# Mutations in a nanobody modelled against an Anabaena ATPase

The target was an ATPase from Anabaena sp. FACHB-1237, possibly a single domain of it.

Target sequence: MDNLLSQVKAESSAINSVNIGNISIFGGADKSYESDPLMDNLLSQVKGDIAKKEAEEELRKQAEIAREKQRQAEIKAQELVKLEKQAQEWLKKLDPLSTEGLWFEGFARNYPSKLAAAIDYLNDN

Starting nanobody, numbered sequentially along the chain: QVQLVESGGGLVQAGGSLRLSCAASERISSFKSVGWFRQAPGKEREFVAAIYGRNDYADYADSVKGRFTISRDNNKNTISLQMNSLKPEDTAVYYCAASRRIPPFLSGEGVEHWGQGTQVTVSS

Folding the sequences together gives this model.
């Protein structure tokens, strides 16, 4: 039942079980002459392995978030390029003396450029 | 789903002023175009004023230029129409209008949401 403990006694005792801080959980890692060094080493390795897995998982999550953000940015950039071309063509065809052309001149006044205004005008979003 | 509710209509003598207000159930900053139309008895609904785009370009029907001022207050979430020097021919039901696009509002085409209307009556 609890004789997995006999395995722990196979090795030496010089272990720095510093990882836990609550080192006395098993009854004082102090004076247990032989059994504590091996147990403390195993516990240190397990805690290290768990922390490593958690750090790796967090890195994977952050990488996935970054990839998704980049993919969304690329999609938006492609949509903007397409919209810019549509706006350039629309501006070339616009009759500046038409009702829409006269309205557009006023609409565009506070934009940095007529192209920027046309992009906003044609954007269905 | 989107609701626009006008207020501020009523009876006023010629030369007087009224301020219409339109409250929206969504943030008005989400609309690229907001505006006002009116319909007099026996006539088609006509464009009055609109604010377009991110620069809040305002445009007005010729019949109201210099007398009416449209404004948008994103903090109060309202669209307003200040009407000065009112004339009997301004008598109509006034409708608030909104769209997520910048359509040519002049005919009402492309308006996505209409208010229920508020009566403005200008007596001589």
């Amino acid at each position: 039942m609890d004789n997995l403990l006999s395995q722990v006694k196979a090795e030496s005792s010089a272990i720095n079980s510093v990882n836990i801080g609550n080192i006395s959980i098993f009854g004082g890692a102090d004076k247990s002459y032989e059994s504590d060094p091996l147990m403390d080493n195993l516990l240190s390795q397990v805690k290290g392995d768990i922390a490593k897995k958690e750090a790796e998982e967090e890195l994977r999550k952050q990488a996935e978030i970054a990839r998704e953000k980049q993919r969304q940015a690329e999609i938006k950039a492609q949509e903007l390029v397409k919209l810019e071309k549509q706006a350039q063509e629309w501006l070339k065809k616009l009759d500046p003396l038409s009702t829409e052309g006269l309205w557009f001149e006023g609409f565009a006044r506070n934009y940095p450029s007529k192209l920027a205004a046309a992009i906003d005008y044609l954007n269905d979003n | 789903q989107v609701q626009l509710v006008e207020s501020g209509g009523g009876l006023v003598q010629a030369g007087g002023s009224l301020r219409l207000s339109c409250a929206a159930s969504e943030r008005i900053s989400s609309f690229k175009s907001v505006g006002w139309f009116r319909q007099a008895p026996g006539k088609e609904r006509e464009f009055v004023a609109a604010i377009y785009g991110r620069n809040d370009y305002a445009d007005y029907a010729d019949s109201v230029k210099g007398r009416f001022t449209i404004s948008r207050d994103n903090n109060k979430n309202t669209i307003s129409l200040q009407m000065n020097s009112l004339k009997p021919e301004d008598t109509a039901v006034y409708y608030c209008a909104a769209s997520r696009r910048i359509p040519p509002f002049l005919s009402g085409e492309g308006v996505e949401h209409w208010g229920q209307g508020t009566q403005v009556t200008v007596s001589s």

All structures and effects on binding were computed predictions, not measurements.

## Candidate 1: Y52Q+R54L

Y52Q+R54L, both in CDR2, ranked about level with the starting design, which remained the parent sequence. The binder's Tyr52 had rested against Trp103 and Phe107 on a target helix, whereas glutamine only grazed them. Leu54 gave up arginine's salt bridge to the target's Asp120, but kept the main-chain hydrogen bond to Tyr111 and packed against that residue. The new packing may have offset the losses.

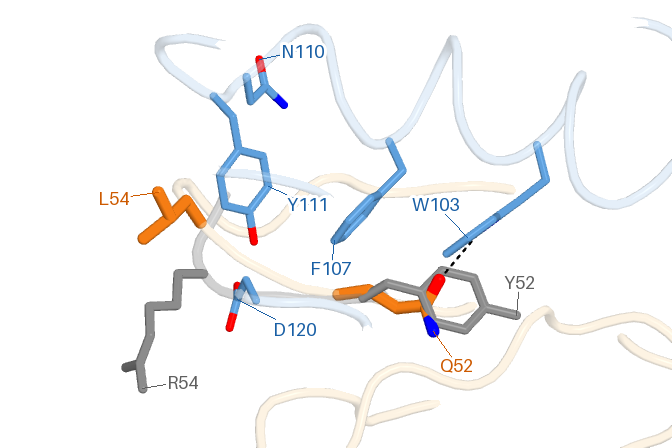
Y52Q+R54L near the target's Trp103, Phe107, Tyr111 and Asp120, with old side chains in gray, new ones in orange and target residues in blue. Throughout, dashed lines are the polar contacts of just the one model drawn; the discussion ignores those that don't recur across predictions.

## Candidate 2: Y52W+D59I

With Y52W+D59I, the nanobody was predicted to bind worse and could not be placed reliably on the target. In the parent sequence, Tyr52 lay against the target's Trp103 and Phe107, while Asp59, also in CDR2, brushed Trp103. Tryptophan may have been too bulky, or isoleucine a poor substitute for a polar group; the pair left this unresolved.

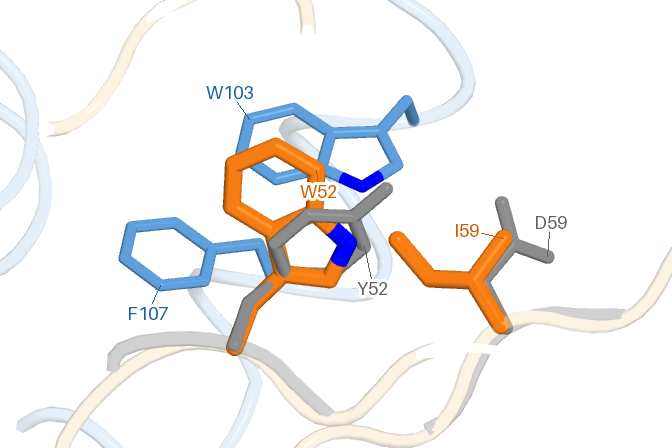
Y52W+D59I laid onto the earlier design's pose, beside the target's Trp103 and Phe107.

## Candidate 3: R54F+Y57K

R54F+Y57K was inferior by the score and gave no dependable binding geometry. The binder's Tyr57, in CDR2, had covered the target's Trp103, Gly106 and Phe107, a largely nonpolar patch probably ill suited to a charged lysine. Phe54 also removed the charge that paired with the target's Asp120. Since Leu54 had been tolerated in candidate 1, Lys57 was the likelier cause.

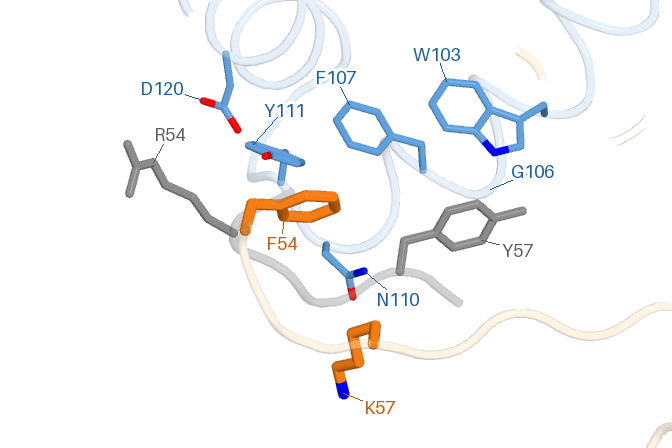
R54F+Y57K with the target's Trp103, Gly106, Phe107, Tyr111 and Asp120.

## Candidate 4: Y52L+Y57L

Y52L+Y57L brought a predicted loss, with the nanobody's position again uncertain. Both of the binder's tyrosines had packed on the target's Trp103 and Phe107. Leucine is hydrophobic but shorter and branched, which suggested that nonpolar character alone was not enough at one or both positions.

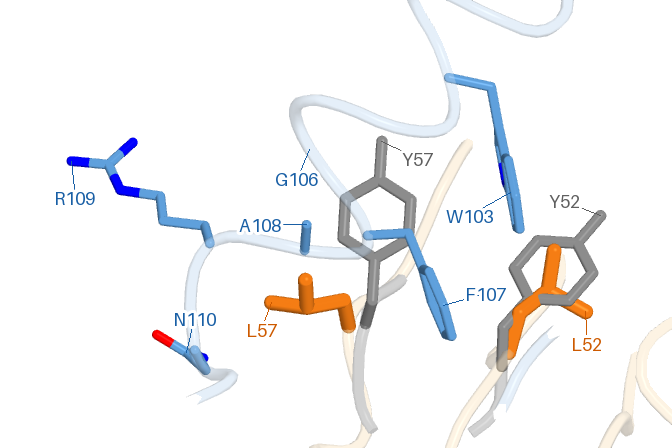
Y52L+Y57L laid onto the earlier design's pose, near the target's Trp103, Gly106 and Phe107.

## Candidate 5: K32N+Y57H

The K32N+Y57H candidate ranked lower and settled into no trustworthy arrangement. Lys32, in CDR1, had formed a salt bridge with the target's Asp120 and hydrogen bonds to the backbone of Asp120 and Asn123. Asparagine lacks both its reach and its charge, while histidine offers a smaller, more polar ring than Tyr57. Either mutation could have been responsible.

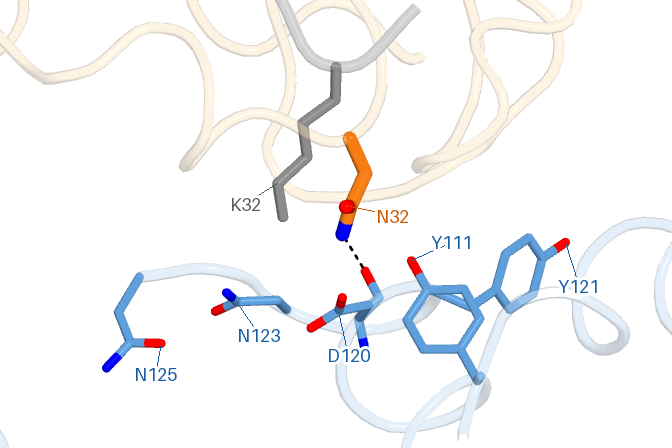
K32N near the target's Asp120, Tyr121, Asn123 and Asn125.

## Candidate 6: K32R+P103R

K32R+P103R produced a predicted gain and became the parent sequence. The binder's Arg32 made the same kinds of contact with the target's Asp120 and Asn123 as lysine had, although its guanidinium group can donate hydrogen bonds over a wider span. At the binder's position 103, in CDR3, neither proline nor arginine touched the target consistently, and Arg54 lost its hydrogen bond to the target's Tyr111. The contacts thus did not explain the gain, and neither mutation could be credited alone.

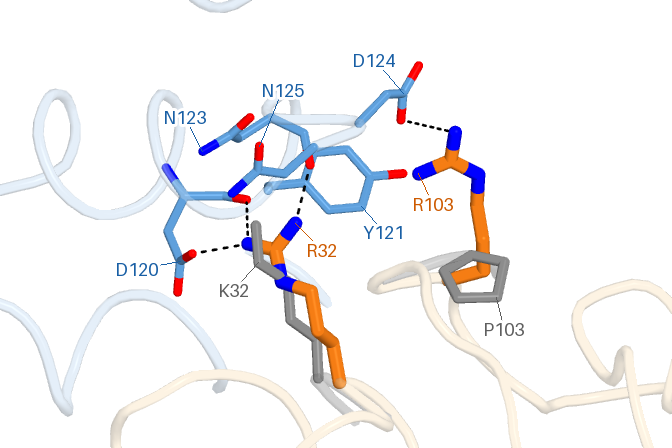
K32R+P103R with the target's Asp120, Tyr121, Asn123, Asp124 and Asn125.

## Candidate 7: R101H+L106I

The CDR3 pair R101H+L106I left the ranking essentially unchanged and was not retained. Where Arg101 had only skimmed the target's Asp124, histidine packed against it and hydrogen-bonded to its backbone. Ile106, like leucine, hardly reached the target's Thr99. Meanwhile the binder's Arg54 lost a main-chain bond to Asp120 and its Asn55 lost packing on Tyr111, perhaps cancelling any benefit.

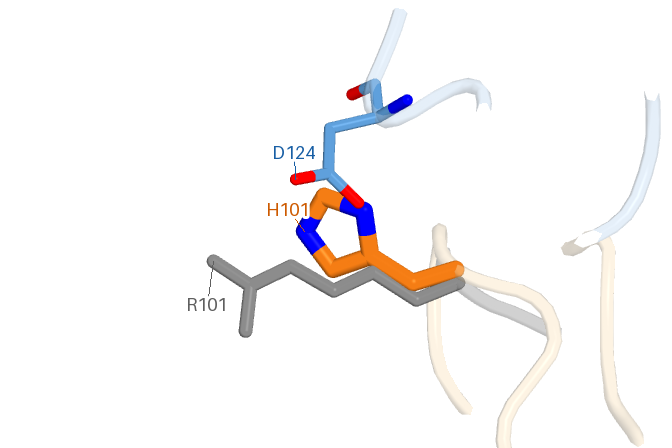
R101H beside the target's Asp124.

## Candidate 8: Y52M

Y52M was predicted to bind better and was carried forward. Methionine packed on the target's Trp103 but relinquished tyrosine's contact with Phe107. Nearby, the binder's Asp59 gained a hydrogen bond to Trp103, and Arg54 recovered its bond to Tyr111, although Asn55 no longer packed there. The binder's Arg32 exchanged its bonds to the backbone of Asp120 and Asn123 for one to Asn125. The gain belonged to this single mutation, possibly because a nonpolar side chain without tyrosine's hydroxyl let CDR2 settle differently.

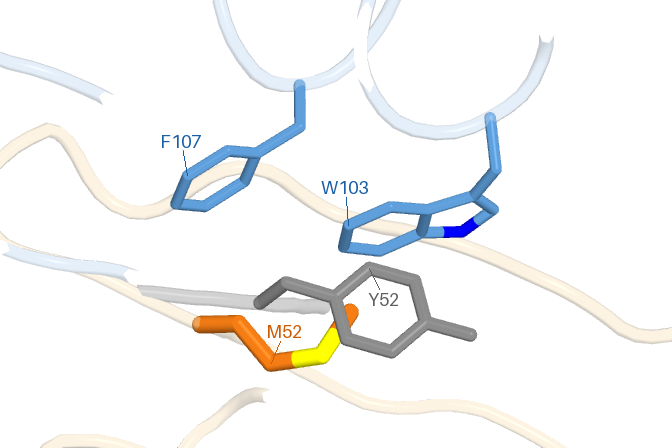
Y52M with the target's Trp103 and Phe107.

## Candidate 9: R32K+L106V

A large predicted loss followed R32K+L106V. The binder's Arg32 had paired with the target's Asp120, packed on Asn123 and bonded to the backbone of Asn125; lysine managed only a hydrogen bond to the backbone of Asn123. The binder's Leu106 by now rested on the target's Trp103, and the shorter valine lost that contact. Both mutations removed interactions, so the cost could not be divided between them.

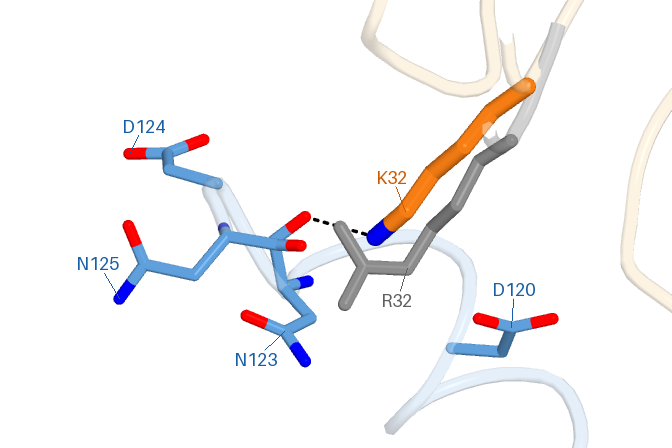
R32K near the target's Asp120, Asn123, Asp124 and Asn125.

## Candidate 10: M52F

M52F scored on a par with the parent sequence, and methionine stayed. Phenylalanine packed on the target's Phe107 as well as Trp103. The binder's Ile102 also gained contact with Trp103, while its Arg54 lost packing on Tyr111. Position 52 evidently accepted either a flexible chain or a ring, which suggested that tyrosine's drawback had been its hydroxyl.

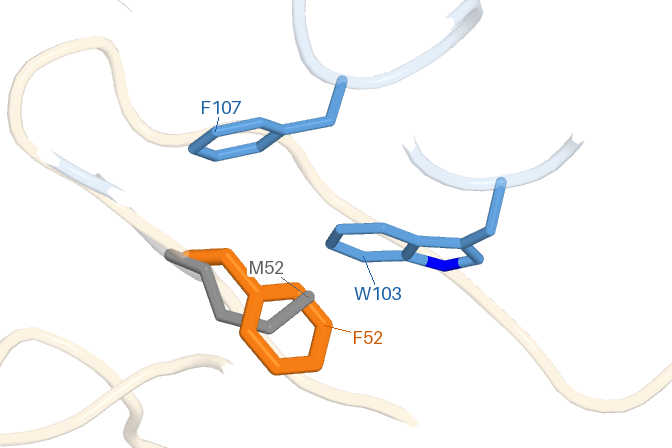
M52F beside the target's Trp103 and Phe107.

## Candidate 11: I102M

I102M, in CDR3, was predicted to bind far worse. Methionine touched the same target residues as isoleucine: Phe107, Asp120 and Tyr121. Elsewhere the binder's Arg54 lost packing on Tyr111, but other contacts were gained, so the contacts did not account for the drop. A compact, β-branched side chain may have fitted between the target's helical residues better than a longer, flexible one.

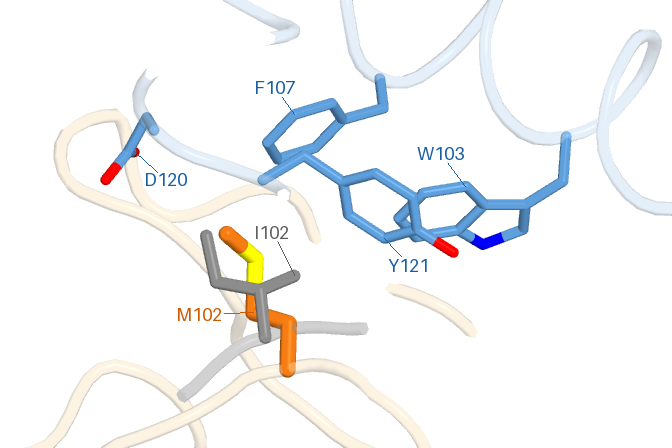
I102M among the target's Trp103, Phe107, Asp120 and Tyr121.

## Candidate 12: R32T+D59G

R32T+D59G ranked much lower. Thr32 kept none of arginine's contacts with the target's Asp120, Asn123 and Asn125, and Gly59 lacked the side chain that had hydrogen-bonded to the target's Trp103. The binder's Arg54 also lost contacts with Tyr111 and Asp120. Its Phe47 newly packed on Trp103 and its Arg103 formed a main-chain bond with Tyr121, but these apparently could not replace the lost polar anchors.

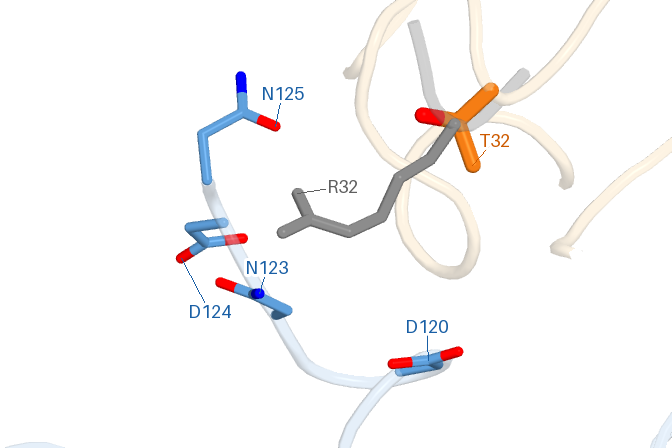
R32T near the target's Asp120, Asn123, Asp124 and Asn125.

## Candidate 13: Y57S

Y57S alone was far inferior by the score and left the nanobody without a reliable placement. Serine removed the ring that had covered the target's Trp103, Gly106 and Phe107. Glycine leaves a flat opening on a helix, which a broad ring can occupy. Together with the losses in candidates bearing lysine, leucine or histidine here, this suggested that position 57 needed a large, mostly nonpolar aromatic face.

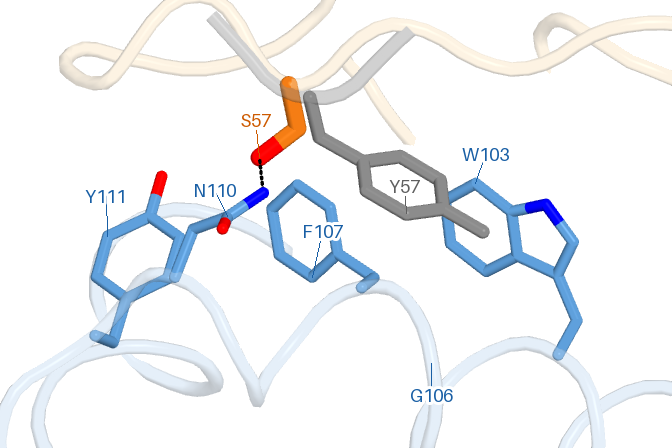
Y57S with the target's Trp103, Gly106, Phe107, Asn110 and Tyr111.

## Candidate 14: R54H+R101L

R54H+R101L made no appreciable difference to predicted binding and was set aside. His54 preserved arginine's main-chain hydrogen bonds to the target's Tyr111 and Asp120, along with its packing on Tyr111. Leu101 still touched the target's Asp124 but forfeited the salt bridge that Arg101 made in this parent sequence. The binder's Arg32 regained bonds to the backbone of Asp120 and Asn123. Neither replaced arginine appeared essential.

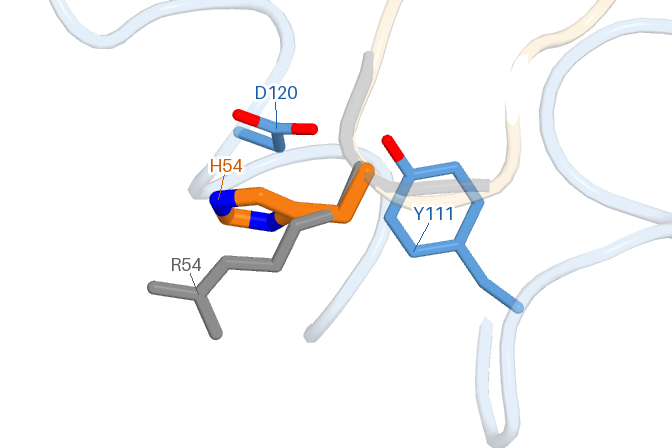
R54H beside the target's Tyr111 and Asp120.

## Candidate 15: Y57F+P104Y

Y57F+P104Y was superior by the score and became the parent sequence. Phe57 covered the target's Trp103, Gly106 and Phe107 just as tyrosine had, showing that this packing did not need the hydroxyl. At position 104 in CDR3, neither residue made lasting contact with the target, while the binder's Arg32 added a bond to the backbone of Asn123. Removing proline may have relaxed the loop, but the contacts gave no clear explanation.

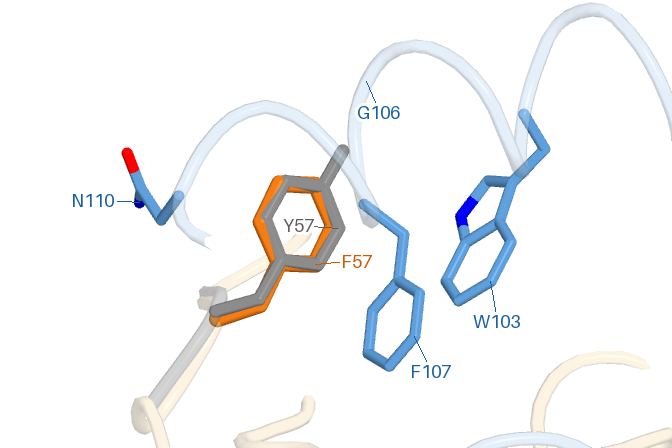
Y57F with the target's Trp103, Gly106, Phe107 and Asn110.

## Candidate 16: R32L+R100I

With R32L+R100I, the design ranked lower. Leu32 only brushed the target's Asp120 and Asn123, losing arginine's salt bridge and its hydrogen bonds to Asn123 and Asn125. In CDR3, Ile100 engaged the target more closely than Arg100 had, bonding through its main chain to Asn123 and packing on Asn125. However, the binder's Arg54 lost its bond to Asp120, and its Arg103 left the target's Trp90. The loss of the polar network at position 32 probably outweighed the additions.

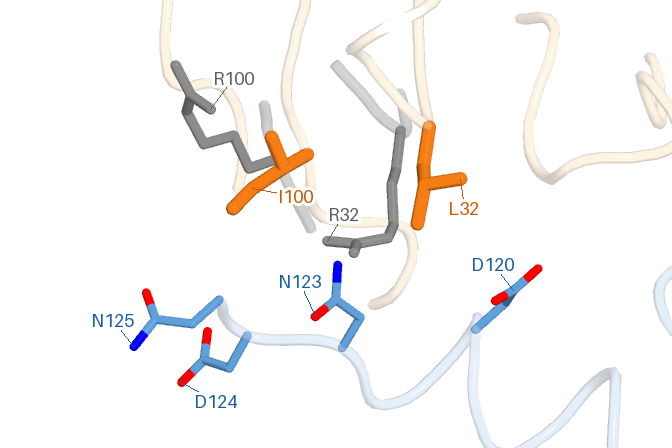
R32L+R100I near the target's Asp120, Asn123, Asp124 and Asn125.

## Candidate 17: F57Y+R100K

F57Y+R100K ranked alongside the parent sequence and did not replace it. Tyr57 reproduced phenylalanine's packing on the target's Trp103, Gly106 and Phe107. Lys100 rested on the target's Asn125, which arginine had merely grazed, while the binder's Arg32 lost its bond to the backbone of Asn123. The two rings seemed interchangeable, hinting that P104Y had mattered in candidate 15, although R100K prevented a clean comparison.

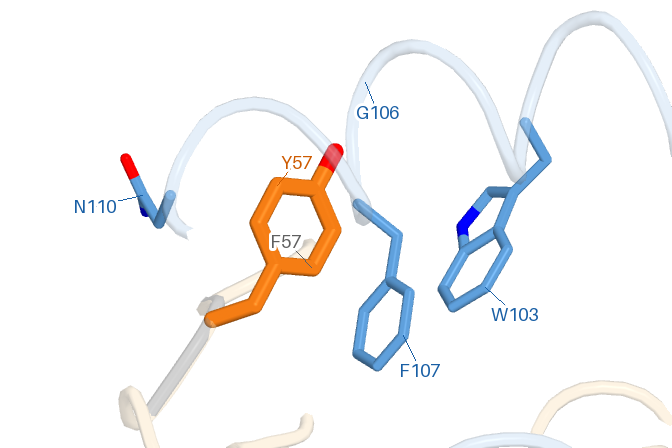
F57Y with the target's Trp103, Gly106, Phe107 and Asn110.

## The resulting design

The best design overall was candidate 15, carrying K32R+Y52M+Y57F+P103R+P104Y. It ranked far higher than the starting nanobody, and its predicted interface was of moderate confidence.

Final sequence: QVQLVESGGGLVQAGGSLRLSCAASERISSFRSVGWFRQAPGKEREFVAAIMGRNDFADYADSVKGRFTISRDNNKNTISLQMNSLKPEDTAVYYCAASRRIRYFLSGEGVEHWGQGTQVTVSS

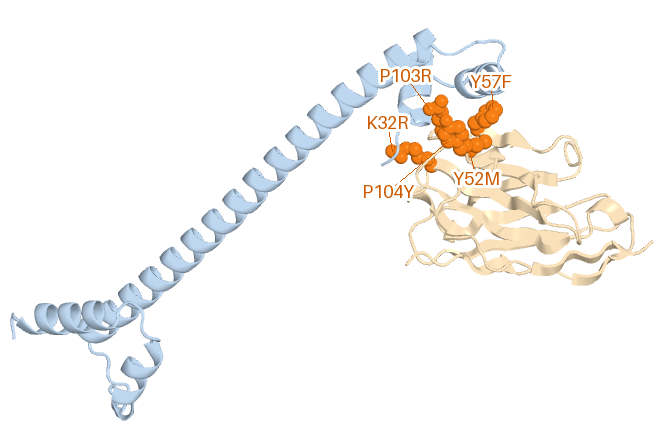
The whole final complex, with the target in pale blue, the binder in pale orange and side chains that differ from the start as orange spheres.

## What the predictions favored for this target

The target's helical patch of Trp103, Gly106 and Phe107 favored phenylalanine or tyrosine at binder position 57, with methionine or phenylalanine at 52. The binder's Leu106 and Asp59 added packing and a hydrogen bond at Trp103, though neither was tested alone. Against the target's Phe107, Asp120 and Tyr121, binder position 102 strongly favored isoleucine over methionine.

The target's Asp120 and terminal loop, at Asn123 and Asn125, favored a long, positively charged hydrogen-bond donor at binder position 32, preferably arginine. The binder's Arg103 ultimately packed on the target's Trp90, Tyr121 and Leu122 and formed a salt bridge with Glu100, but its own contribution was never isolated. Binder positions 54, 100 and 101 were more permissive, with 54 hydrogen-bonding through its main chain.

The predictions argued against small, aliphatic or strongly polar residues at binder position 57, short or uncharged ones at 32, and methionine at 102. They also cautioned against pairing tryptophan at 52 with isoleucine at 59.